# Redesigning a minibinder for a Variovorax 2'-5' RNA ligase family protein

The target is a 2'-5' RNA ligase family protein from Variovorax.

Target sequence: MTSLFFALHPDAAAAAQAAELAQRLRAAHGLASLATDPRRLHVTLHHLGAWPELPAGIAIGALQAAASLQGAAFEIRFDGVASFRSRARKHPLVLLGRAPMPALQGFRRDLGAALRLQGLAAEAGEFTPHMTLLRDERLLPEQSVDPIAWMARKFVLLQSLVGERRYVALGHWPLQG

Starting binder sequence: SESRIKAAASFFVEYLKENGDKEQMESFAKALKELIKKSPNNPGIKKLAEYVLKELEKILKKQ

The predicted pose of the binder on its target:
Amino acid sequence: MTSLFFALHPDAAAAAQAAELAQRLRAAHGLASLATDPRRLHVTLHHLGAWPELPAGIAIGALQAAASLQGAAFEIRFDGVASFRSRARKHPLVLLGRAPMPALQGFRRDLGAALRLQGLAAEAGEFTPHMTLLRDERLLPEQSVDPIAWMARKFVLLQSLVGERRYVALGHWPLQG
Amino acid sequence: SESRIKAAASFFVEYLKENGDKEQMESFAKALKELIKKSPNNPGIKKLAEYVLKELEKILKKQ
């Protein structure tokens, strides 16, 4: 079983800050669950689906959609944490932004349009940028945190394999700054 | 542009080279041949699929 998604990675400083924050929240709230491996930290832009094996048409279409885009680098800025209520037993505890990020929203919209032009599924609904720090049975209320920010200078196409801990990059593309 | 298409495909080809077994690569190559024959009106998809297929065939012949 495999899935594909487009994402942004935090830079090294932001990843370290997110990992440190996750450990502080675990300690402060007695959370039993482990923090996300910093190497898996990301902001999802679009999920493309899941299949028993990687479909050739979808992989090629995704690569073409990404290659057709050009865009400027933009800031990602997260200054809140909250739990997203899930139907699963464990709920994502996420970094999120309390102020709008219109450049990120615009880029995500443009990527979605490029994907749809290739005949691929791309959700056009509401997009709440976030980065999951951990998943836990406890729900935390929204709270402010010291900002974690970085410049998004590339976007990536990632493959997730069931049973694998790492994501596999299938491609990456620069954002010009 | 053609250079951006080749860059995207090269990363993906390297993934298949490092992680695909022969049977998976042969199955993917077969699917690419079908995609090329039934390709929609997008010439970029066809060119990209042809590039990836060519690289997979080189890998498979070295096996």
């Amino acid at each position: 079983m495999t899935s594909l998604f487009f994402a942004l990675h935090p830079d090294a400083a932001a990843a370290a800050q997110a990992a440190e924050l996750a450990q502080r929240l675990r300690a402060a709230h007695g959370l039993a669950s482990l923090a996300t491996d910093p190497r898996r930290l990301h902001v999802t832009l679009h999920h493309l689906g899941a299949w028993p094996e990687l479909p050739a048409g979808i992989a090629i279409g995704a690569l073409q959609a990404a290659a057709s885009l050009q865009g400027a680098a933009f800031e990602i800025r997260f200054d809140g944490v909250a739990s997203f209520r899930s139907r699963a037993r464990k709920h994502p505890l996420v970094l999120l932004g309390r102020a709008p990020m219109p450049a990120l929203q615009g880029f995500r919209r443009d990527l979605g349009a490029a994907l749809r032009l290739q005949g691929l599924a791309a959700e056009a609904g509401e997009f709440t940028p976030h980065m999951t720090l951990l998943r836990d049975e406890r729900l935390l209320p929204e709270q402010s945190v010291d900002p974690i920010a970085w410049m998004a200078r590339k976007f990536v196409l990632l493959q997730s394999l069931v049973g694998e801990r790492r994501y596999v990059a299938l491609g990456h593309w620069p954002l010009q700054g | 542009s053609e250079s951006r298409i080749k860059a995207a495909a090269s990363f993906f080809v390297e993934y298949l080279k490092e992680n695909g077994d022969k049977e998976q690569m042969e199955s993917f190559a077969k699917a690419l041949k079908e995609l090329i024959k039934k390709s929609p009106n997008n010439p970029g998809i066809k060119k990209l699929a042809e590039y990836v297929l060519k690289e997979l065939e080189k890998i498979l012949k070295k096996q």

All structures and outcomes here come from computation, and none has been measured in an experiment.

## Round 1: methionine in place of Phe28

Phe28, in the binder's second helix, lies against the target's Leu54 and Ala56. With methionine there, predicted binding is much stronger, and this design becomes the parent for the next round.

Met28 keeps only Ala56, but the binder's Phe12 now reaches the target's Ala59 and Ile60, and its Tyr15 reaches Leu54. Trading a rigid ring for a flexible chain probably lets the first helix settle closer.

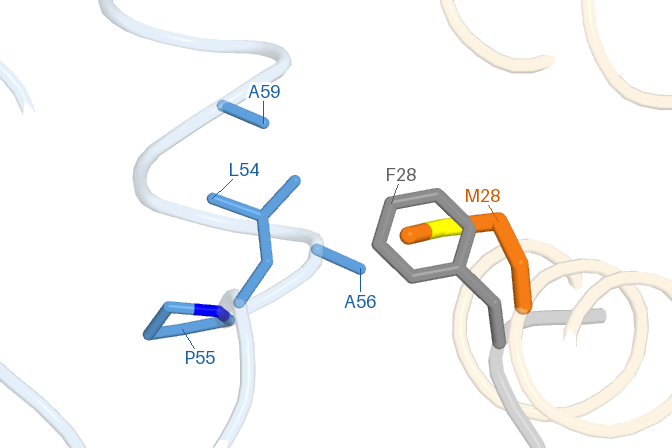
Methionine in place of Phe28 near target Leu54, Ala56 and Ala59, with the old side chain gray, the new one orange and target residues blue. Only one of the repeated predictions is pictured each time, with dashes for its possible hydrogen bonds; a bond that most other predictions lack is treated as absent in the text.

## Round 2: threonine in place of Asn42

Asn42, in a binder loop, only grazes the target's Gln118. Threonine ranks far worse and is dropped.

Thr42 makes no lasting contact, and the binder's nearby Ile45 loses the target's Gln64. Asparagine may help position the start of the third helix in a way that branched threonine cannot.

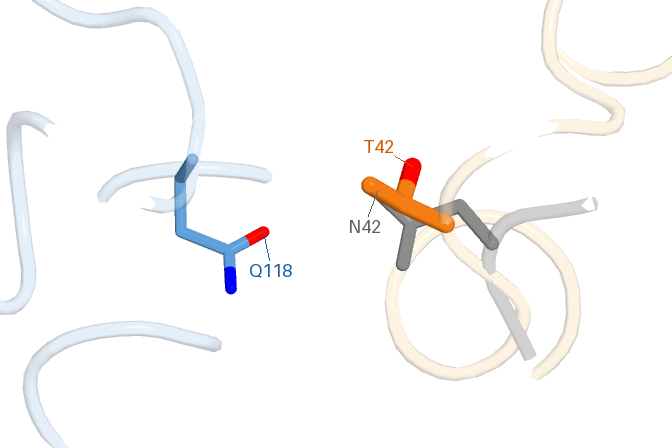
Threonine in place of Asn42, with target Gln118.

## Round 3: leucine in place of Val52

Val52, in the binder's third helix, makes marginal contact with the target's Ile60. The leucine variant is expected to be a much weaker binder, so valine stays.

The complex can no longer be modelled reliably, leaving no contacts to explain the result. Possibly there is no room for a longer side chain.

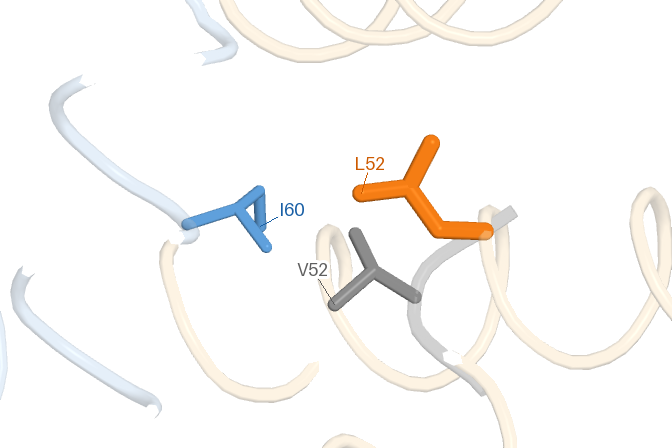
Leucine in place of Val52, with target Ile60.

## Round 4: tryptophan in place of Leu35

The binder's Leu35, in the second helix, covers Gly57 and Ile60 on a target helix. Tryptophan is predicted to weaken binding sharply and is not kept.

No dependable binding arrangement emerges. Glycine lets a partner helix come very close, and a large indole ring may prevent that approach.

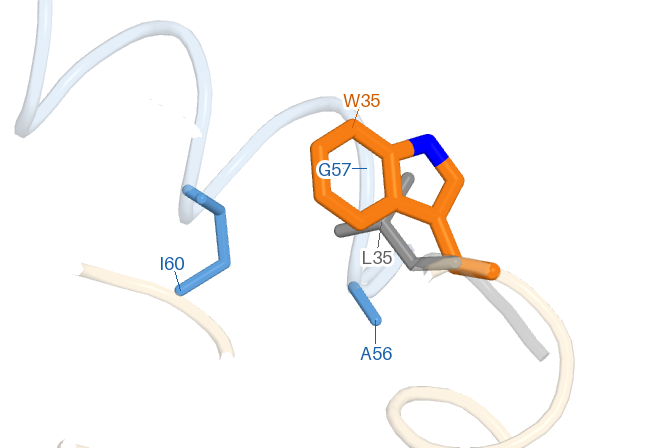
Tryptophan in place of Leu35, laid onto the parent's pose beside target Ala56, Gly57 and Ile60.

## Round 5: phenylalanine in place of Ala8, isoleucine in place of Phe12

Both sit in the binder's first helix. Ala8 brushes the target's Trp173, while Phe12 touches Leu54, Ala59, Ile60, Leu63 and Leu170. The pair ranks far worse, and the parent stands.

The binder's placement becomes uncertain. Crowding at position 8 or an underfilled hydrophobic patch at position 12 could each be responsible.

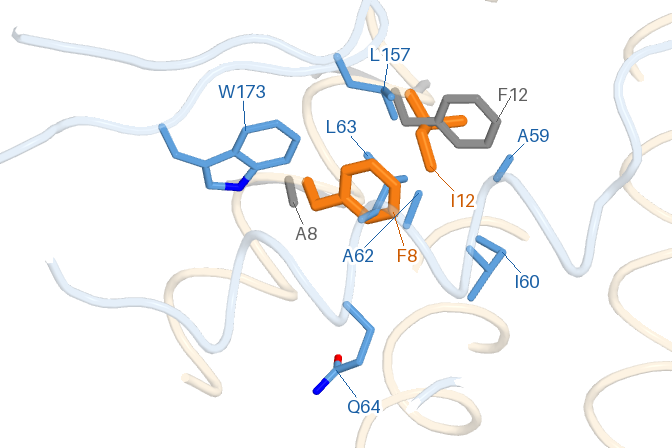
Phenylalanine in place of Ala8 and isoleucine in place of Phe12, laid onto the parent's pose near target Ile60, Leu63 and Trp173.

## Round 6: tyrosine in place of Phe12

This replacement adds just a hydroxyl to the binder ring that sits among the target's Leu54, Ala59, Ile60, Leu63 and Leu170. Predicted binding is much weaker, so Phe12 remains.

Again the model finds no convincing complex. Those target side chains are all nonpolar, and a hydroxyl buried among them would probably lack both space and a hydrogen-bond partner.

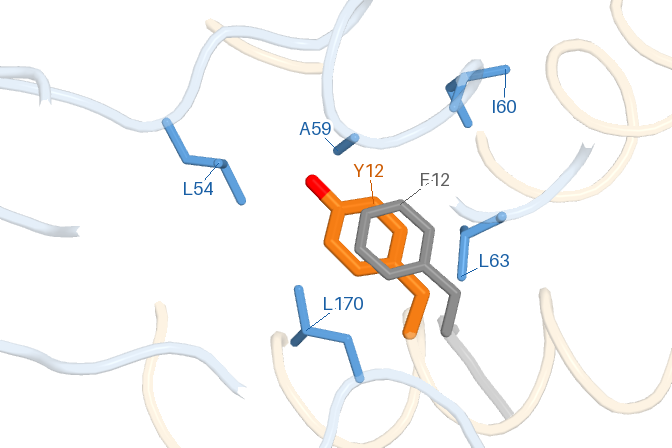
Tyrosine in place of Phe12 among target Leu54, Ala59, Ile60, Leu63 and Leu170.

## Round 7: threonine in place of Gly44

Gly44, early in the binder's third helix, is just within reach of the target's Gln64. The threonine variant ranks far below the parent and is discarded.

Thr44 does rest against Gln64. However, the binder's Arg4 loses a hydrogen bond to the backbone of target Ala66, and its Tyr15 slips off Leu54 and Gln159. The added bulk may tilt the binder, buying a local contact at the cost of distant ones.

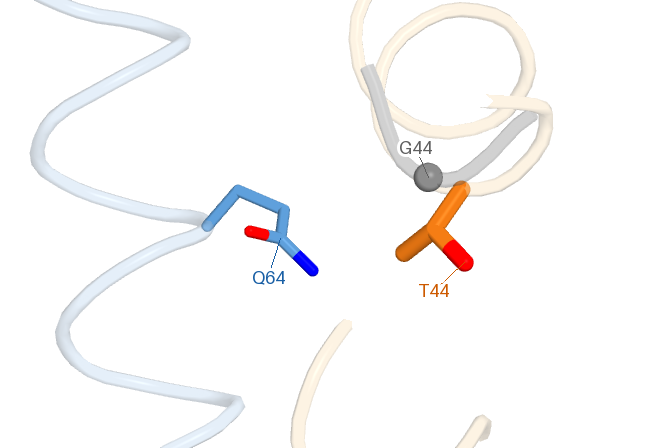
Threonine in place of Gly44, with target Gln64.

## Round 8: glutamate in place of Leu32

From the binder's second helix, Leu32 leans on the target's Ile60. Glutamate is predicted to weaken binding greatly, and leucine is retained.

The variant has no trustworthy docked structure. A likely cause is the cost of stripping water from a carboxylate to press it against a hydrocarbon side chain.

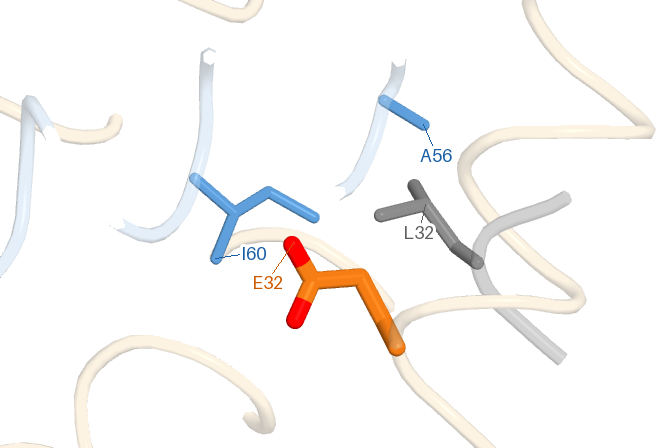
Glutamate in place of Leu32, with target Ala56 and Ile60.

## Round 9: arginine in place of Ser27

Ser27, also in the binder's second helix, has no consistent contact with the target. With arginine, predicted binding is stronger, and this variant becomes the parent.

Arg27 lies along Glu53, in a target loop, and forms a salt bridge with it. The long, positive side chain apparently spans a gap that serine cannot, extending the interface without disturbing it.

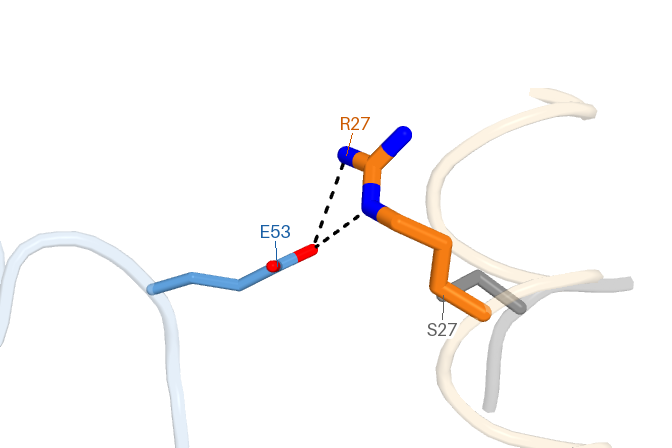
Arginine in place of Ser27, with target Glu53.

## Round 10: glutamine in place of Ile5 and Tyr15

In the binder's first helix, Ile5 skims the target's Gln64. Tyr15 touches Leu54, Gln159, Val168 and Leu170, and hydrogen-bonds to Gln159. The double replacement is expected to be a stronger binder, and both glutamines are carried forward.

Gln5 hydrogen-bonds to Gln64, while Gln15 keeps only Leu170. Elsewhere, the binder's Asn19 meets the target's Val168, and its Ala49 and Val52 close on Ile60 as Phe12 leaves it. The new polar pairing and this resettling may both help, but neither replacement can be credited alone.

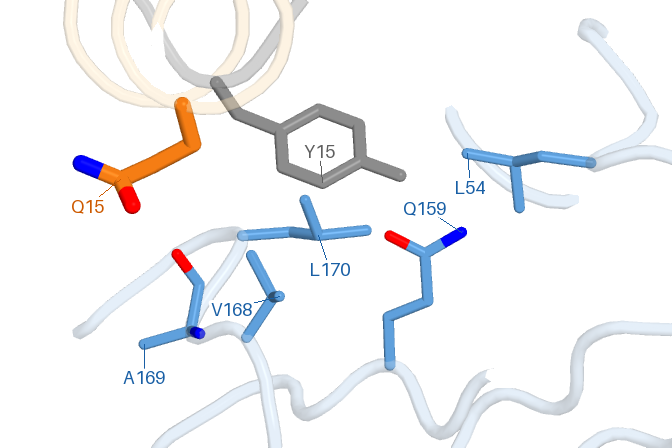
Glutamine in place of Tyr15, with target Leu54, Gln159, Val168 and Leu170.

## Round 11: methionine in place of Phe12, tyrosine in place of Gln15

In the new parent, the binder's Phe12 contacts the target's Leu54, Ala59, Leu63 and Leu170, and its Gln15 touches Leu170. This combination ranks far worse and is set aside.

Tyr15 regains Gln159 and Val168, but Met12 holds only Ala59. Although the binder's Gln5 and Ala8 pick up the target's Ala67 and Trp173, its Arg4 loses hydrogen bonds to the Ala66 and Ala67 backbone. Earlier parents tolerated tyrosine at 15, which makes the missing Phe12 ring the likelier cause.

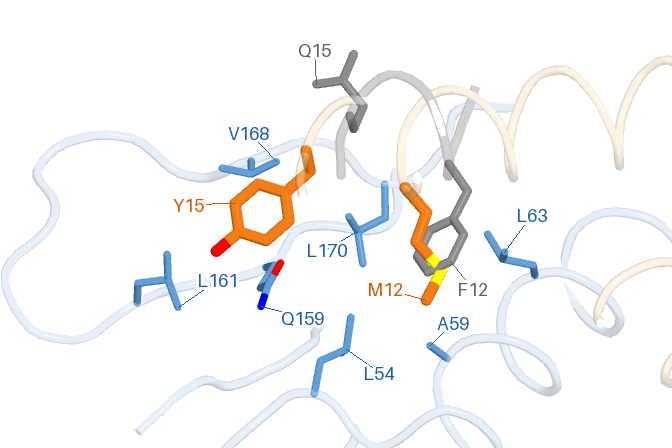
Methionine in place of Phe12 and tyrosine in place of Gln15, near target Leu54, Ala59, Gln159 and Leu170.

## Round 12: alanine in place of Ser3, glutamate in place of Ala31

The binder's Ser3, in the first helix, stays clear of the target, while Ala31, in the second, lightly touches the target's Ala56. Predicted binding is essentially unchanged, and neither replacement is adopted.

Ala3 remains out of contact. Glu31 rests on Ala56 and hydrogen-bonds to its backbone, but the binder's Leu35 loses the target's Gly57. The gain and loss may cancel.

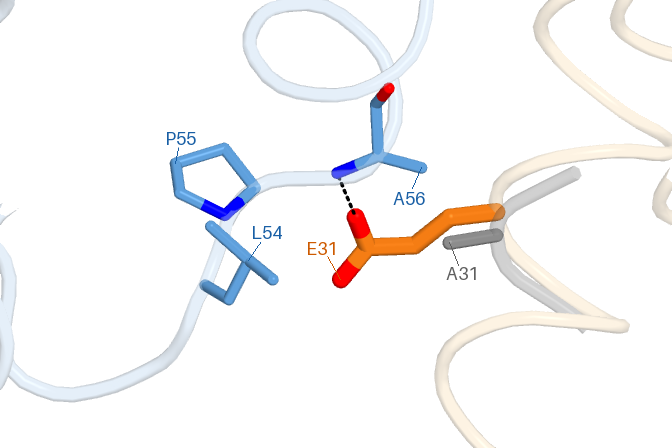
Glutamate in place of Ala31, with target Leu54, Pro55 and Ala56.

## Round 13: alanine in place of Ile45, isoleucine in place of Leu48

These third-helix binder residues both touch the target's Ile60 and Gln64, and Leu48 also reaches Leu63. The variant ranks about level with the parent, which stays.

Ile48 keeps all of leucine's partners, while Ala45 retains Gln64 alone. This suggests that bulk at 45 is dispensable, at least with a leucine-sized hydrophobic residue at 48.

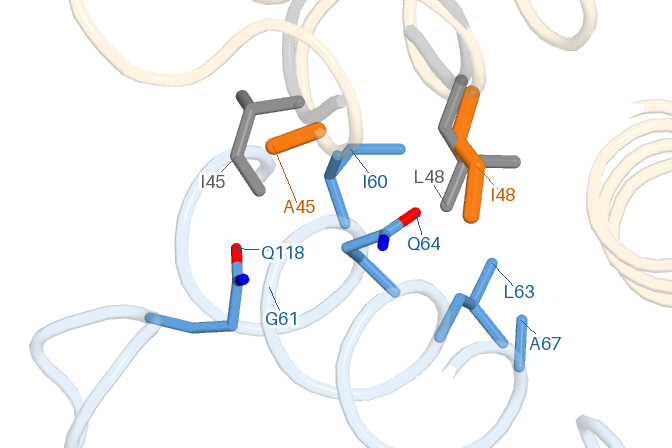
Alanine in place of Ile45 and isoleucine in place of Leu48, near target Ile60, Leu63 and Gln64.

## Round 14: phenylalanine in place of Leu48

Here the binder's Leu48 changes alone, over the target's Ile60, Leu63 and Gln64. The replacement is predicted to weaken binding and is not carried forward.

Phe48 touches the same residues. Yet the binder's Ile45 loses Gln64, and its Arg4 loses both contact with target Ala67 and the hydrogen bond to Ala66. The larger ring may prop the surfaces apart.

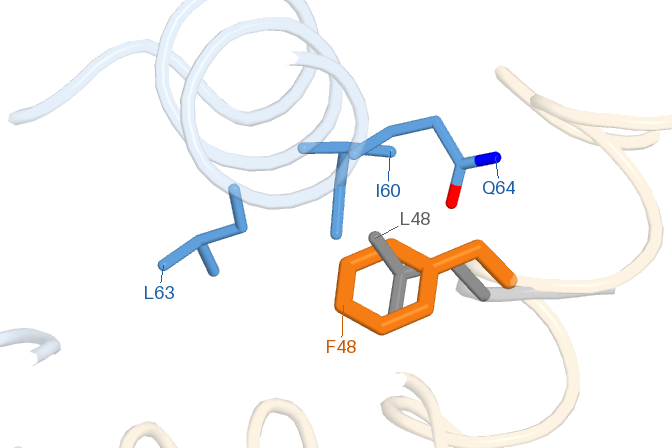
Phenylalanine in place of Leu48, with target Ile60, Leu63 and Gln64.

## Round 15: threonine in place of Leu35, glutamate in place of Leu48

The binder's Leu35 meets the target's Gly57 and Ile60, and its Leu48 meets Ile60, Leu63 and Gln64. With both replaced, predicted binding is weaker, so the leucines stay.

Thr35 falls out of contact, Glu48 loses Gln64, and the binder's Arg4 again gives up its bond to target Ala66. Both new side chains are more polar and probably cover Ile60's surroundings less well, though their effects cannot be separated.

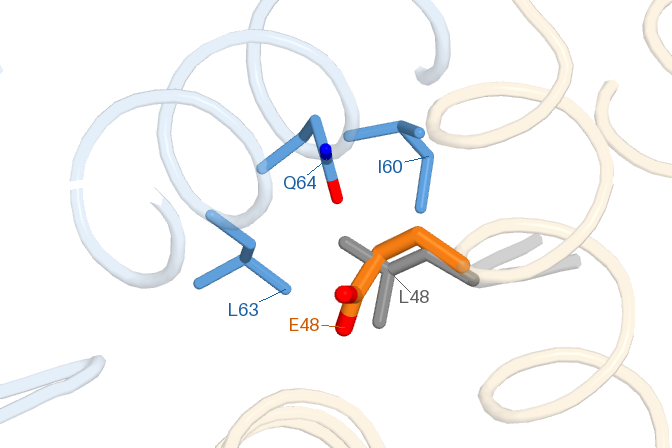
Glutamate in place of Leu48, with target Ile60, Leu63 and Gln64.

## Round 16: glutamate in place of Lys58

Lys58 lies late in the binder's third helix, away from the target. Reversing its charge leaves predicted binding about the same, and the parent is kept.

Glu58 makes no contact either, so charge this far from the interface seems to matter little.

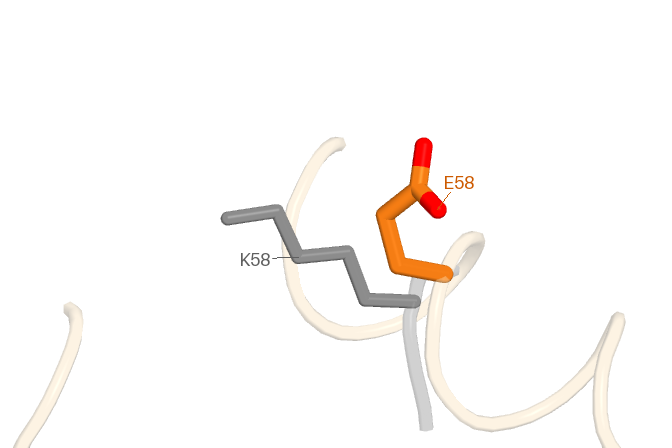
Glutamate in place of Lys58, with no target residue close enough to draw.

## Round 17: valine in place of Leu35, tryptophan in place of Ala49

The binder's Leu35 and third-helix Ala49 both touch the target's Ile60, with Leu35 also over Gly57. The variant is expected to be a far weaker binder and is dropped.

Val35 merely grazes Gly57, while Trp49 contacts Ile60. The binder's Phe12 regains Ile60 but its Ile45 loses it, and hydrogen bonds from binder Arg4 to target Ala66 and binder Asn42 to target Gln118 disappear. A gap at 35, crowding at 49, or both may shift the fit.

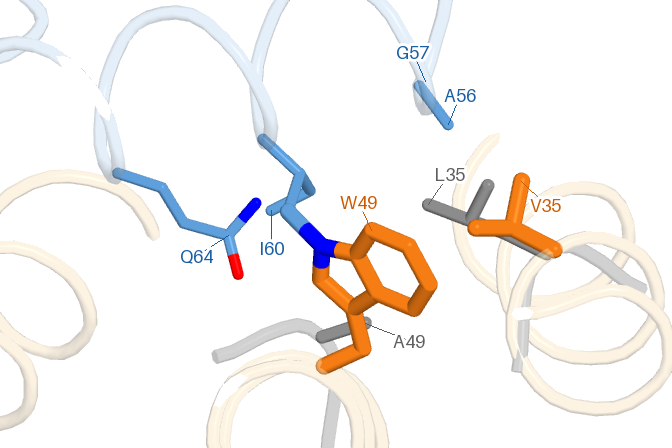
Valine in place of Leu35 and tryptophan in place of Ala49, near target Gly57, Ile60 and Gln64.

## The resulting design

The best design is the one from round 10, with glutamine in place of Ile5 and Tyr15, arginine in place of Ser27 and methionine in place of Phe28. Its predicted binding is much stronger than the starting binder's, and its interface is modelled with confidence.

Final binder sequence: SESRQKAAASFFVEQLKENGDKEQMERMAKALKELIKKSPNNPGIKKLAEYVLKELEKILKKQ

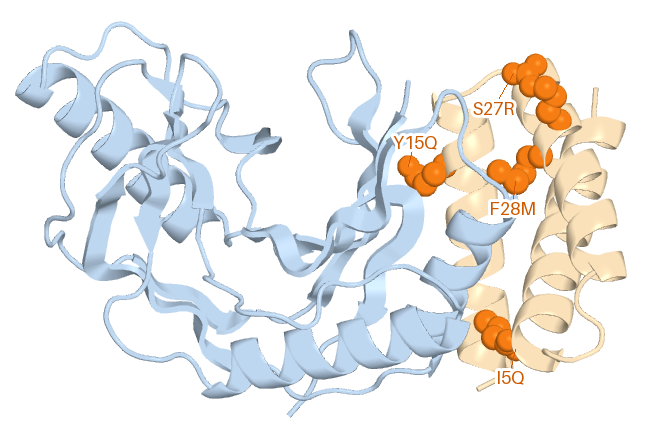
The whole final complex, with the target pale blue, the binder pale orange and side chains that differ from the start as orange spheres.

## What this target wants from a binder

The predictions favor a closely fitted hydrophobic center. Binder position 12 prefers phenylalanine against the target's Leu54, Ala59, Leu63 and Leu170, and position 28 prefers methionine to phenylalanine beside Leu54 and Ala56. Around the target's Ile60, the favored binder residues are leucine at 32 and 35, leucine or perhaps isoleucine at 48, and compact Ala49 and Val52. The binder's Phe11 covers the target strand from Ala169 to His172, though it is never varied.

At the edges, the predictions favor polar side chains with specific partners: binder Arg27 for target Glu53, Asn42 for Gln118, and Gln5 for Gln64, the last adopted together with Gln15. The binder's Arg4 bonds to the target backbone at Ala66, Ala67 and Leu69. It is never replaced, but several worse-ranked variants loosen its hold.

The predictions argue against extra bulk at binder positions 35, 44, 48 and 52, and against a hydroxyl at 12 or a negative charge at 32. A new contact appears to help only when the rest of the interface still fits.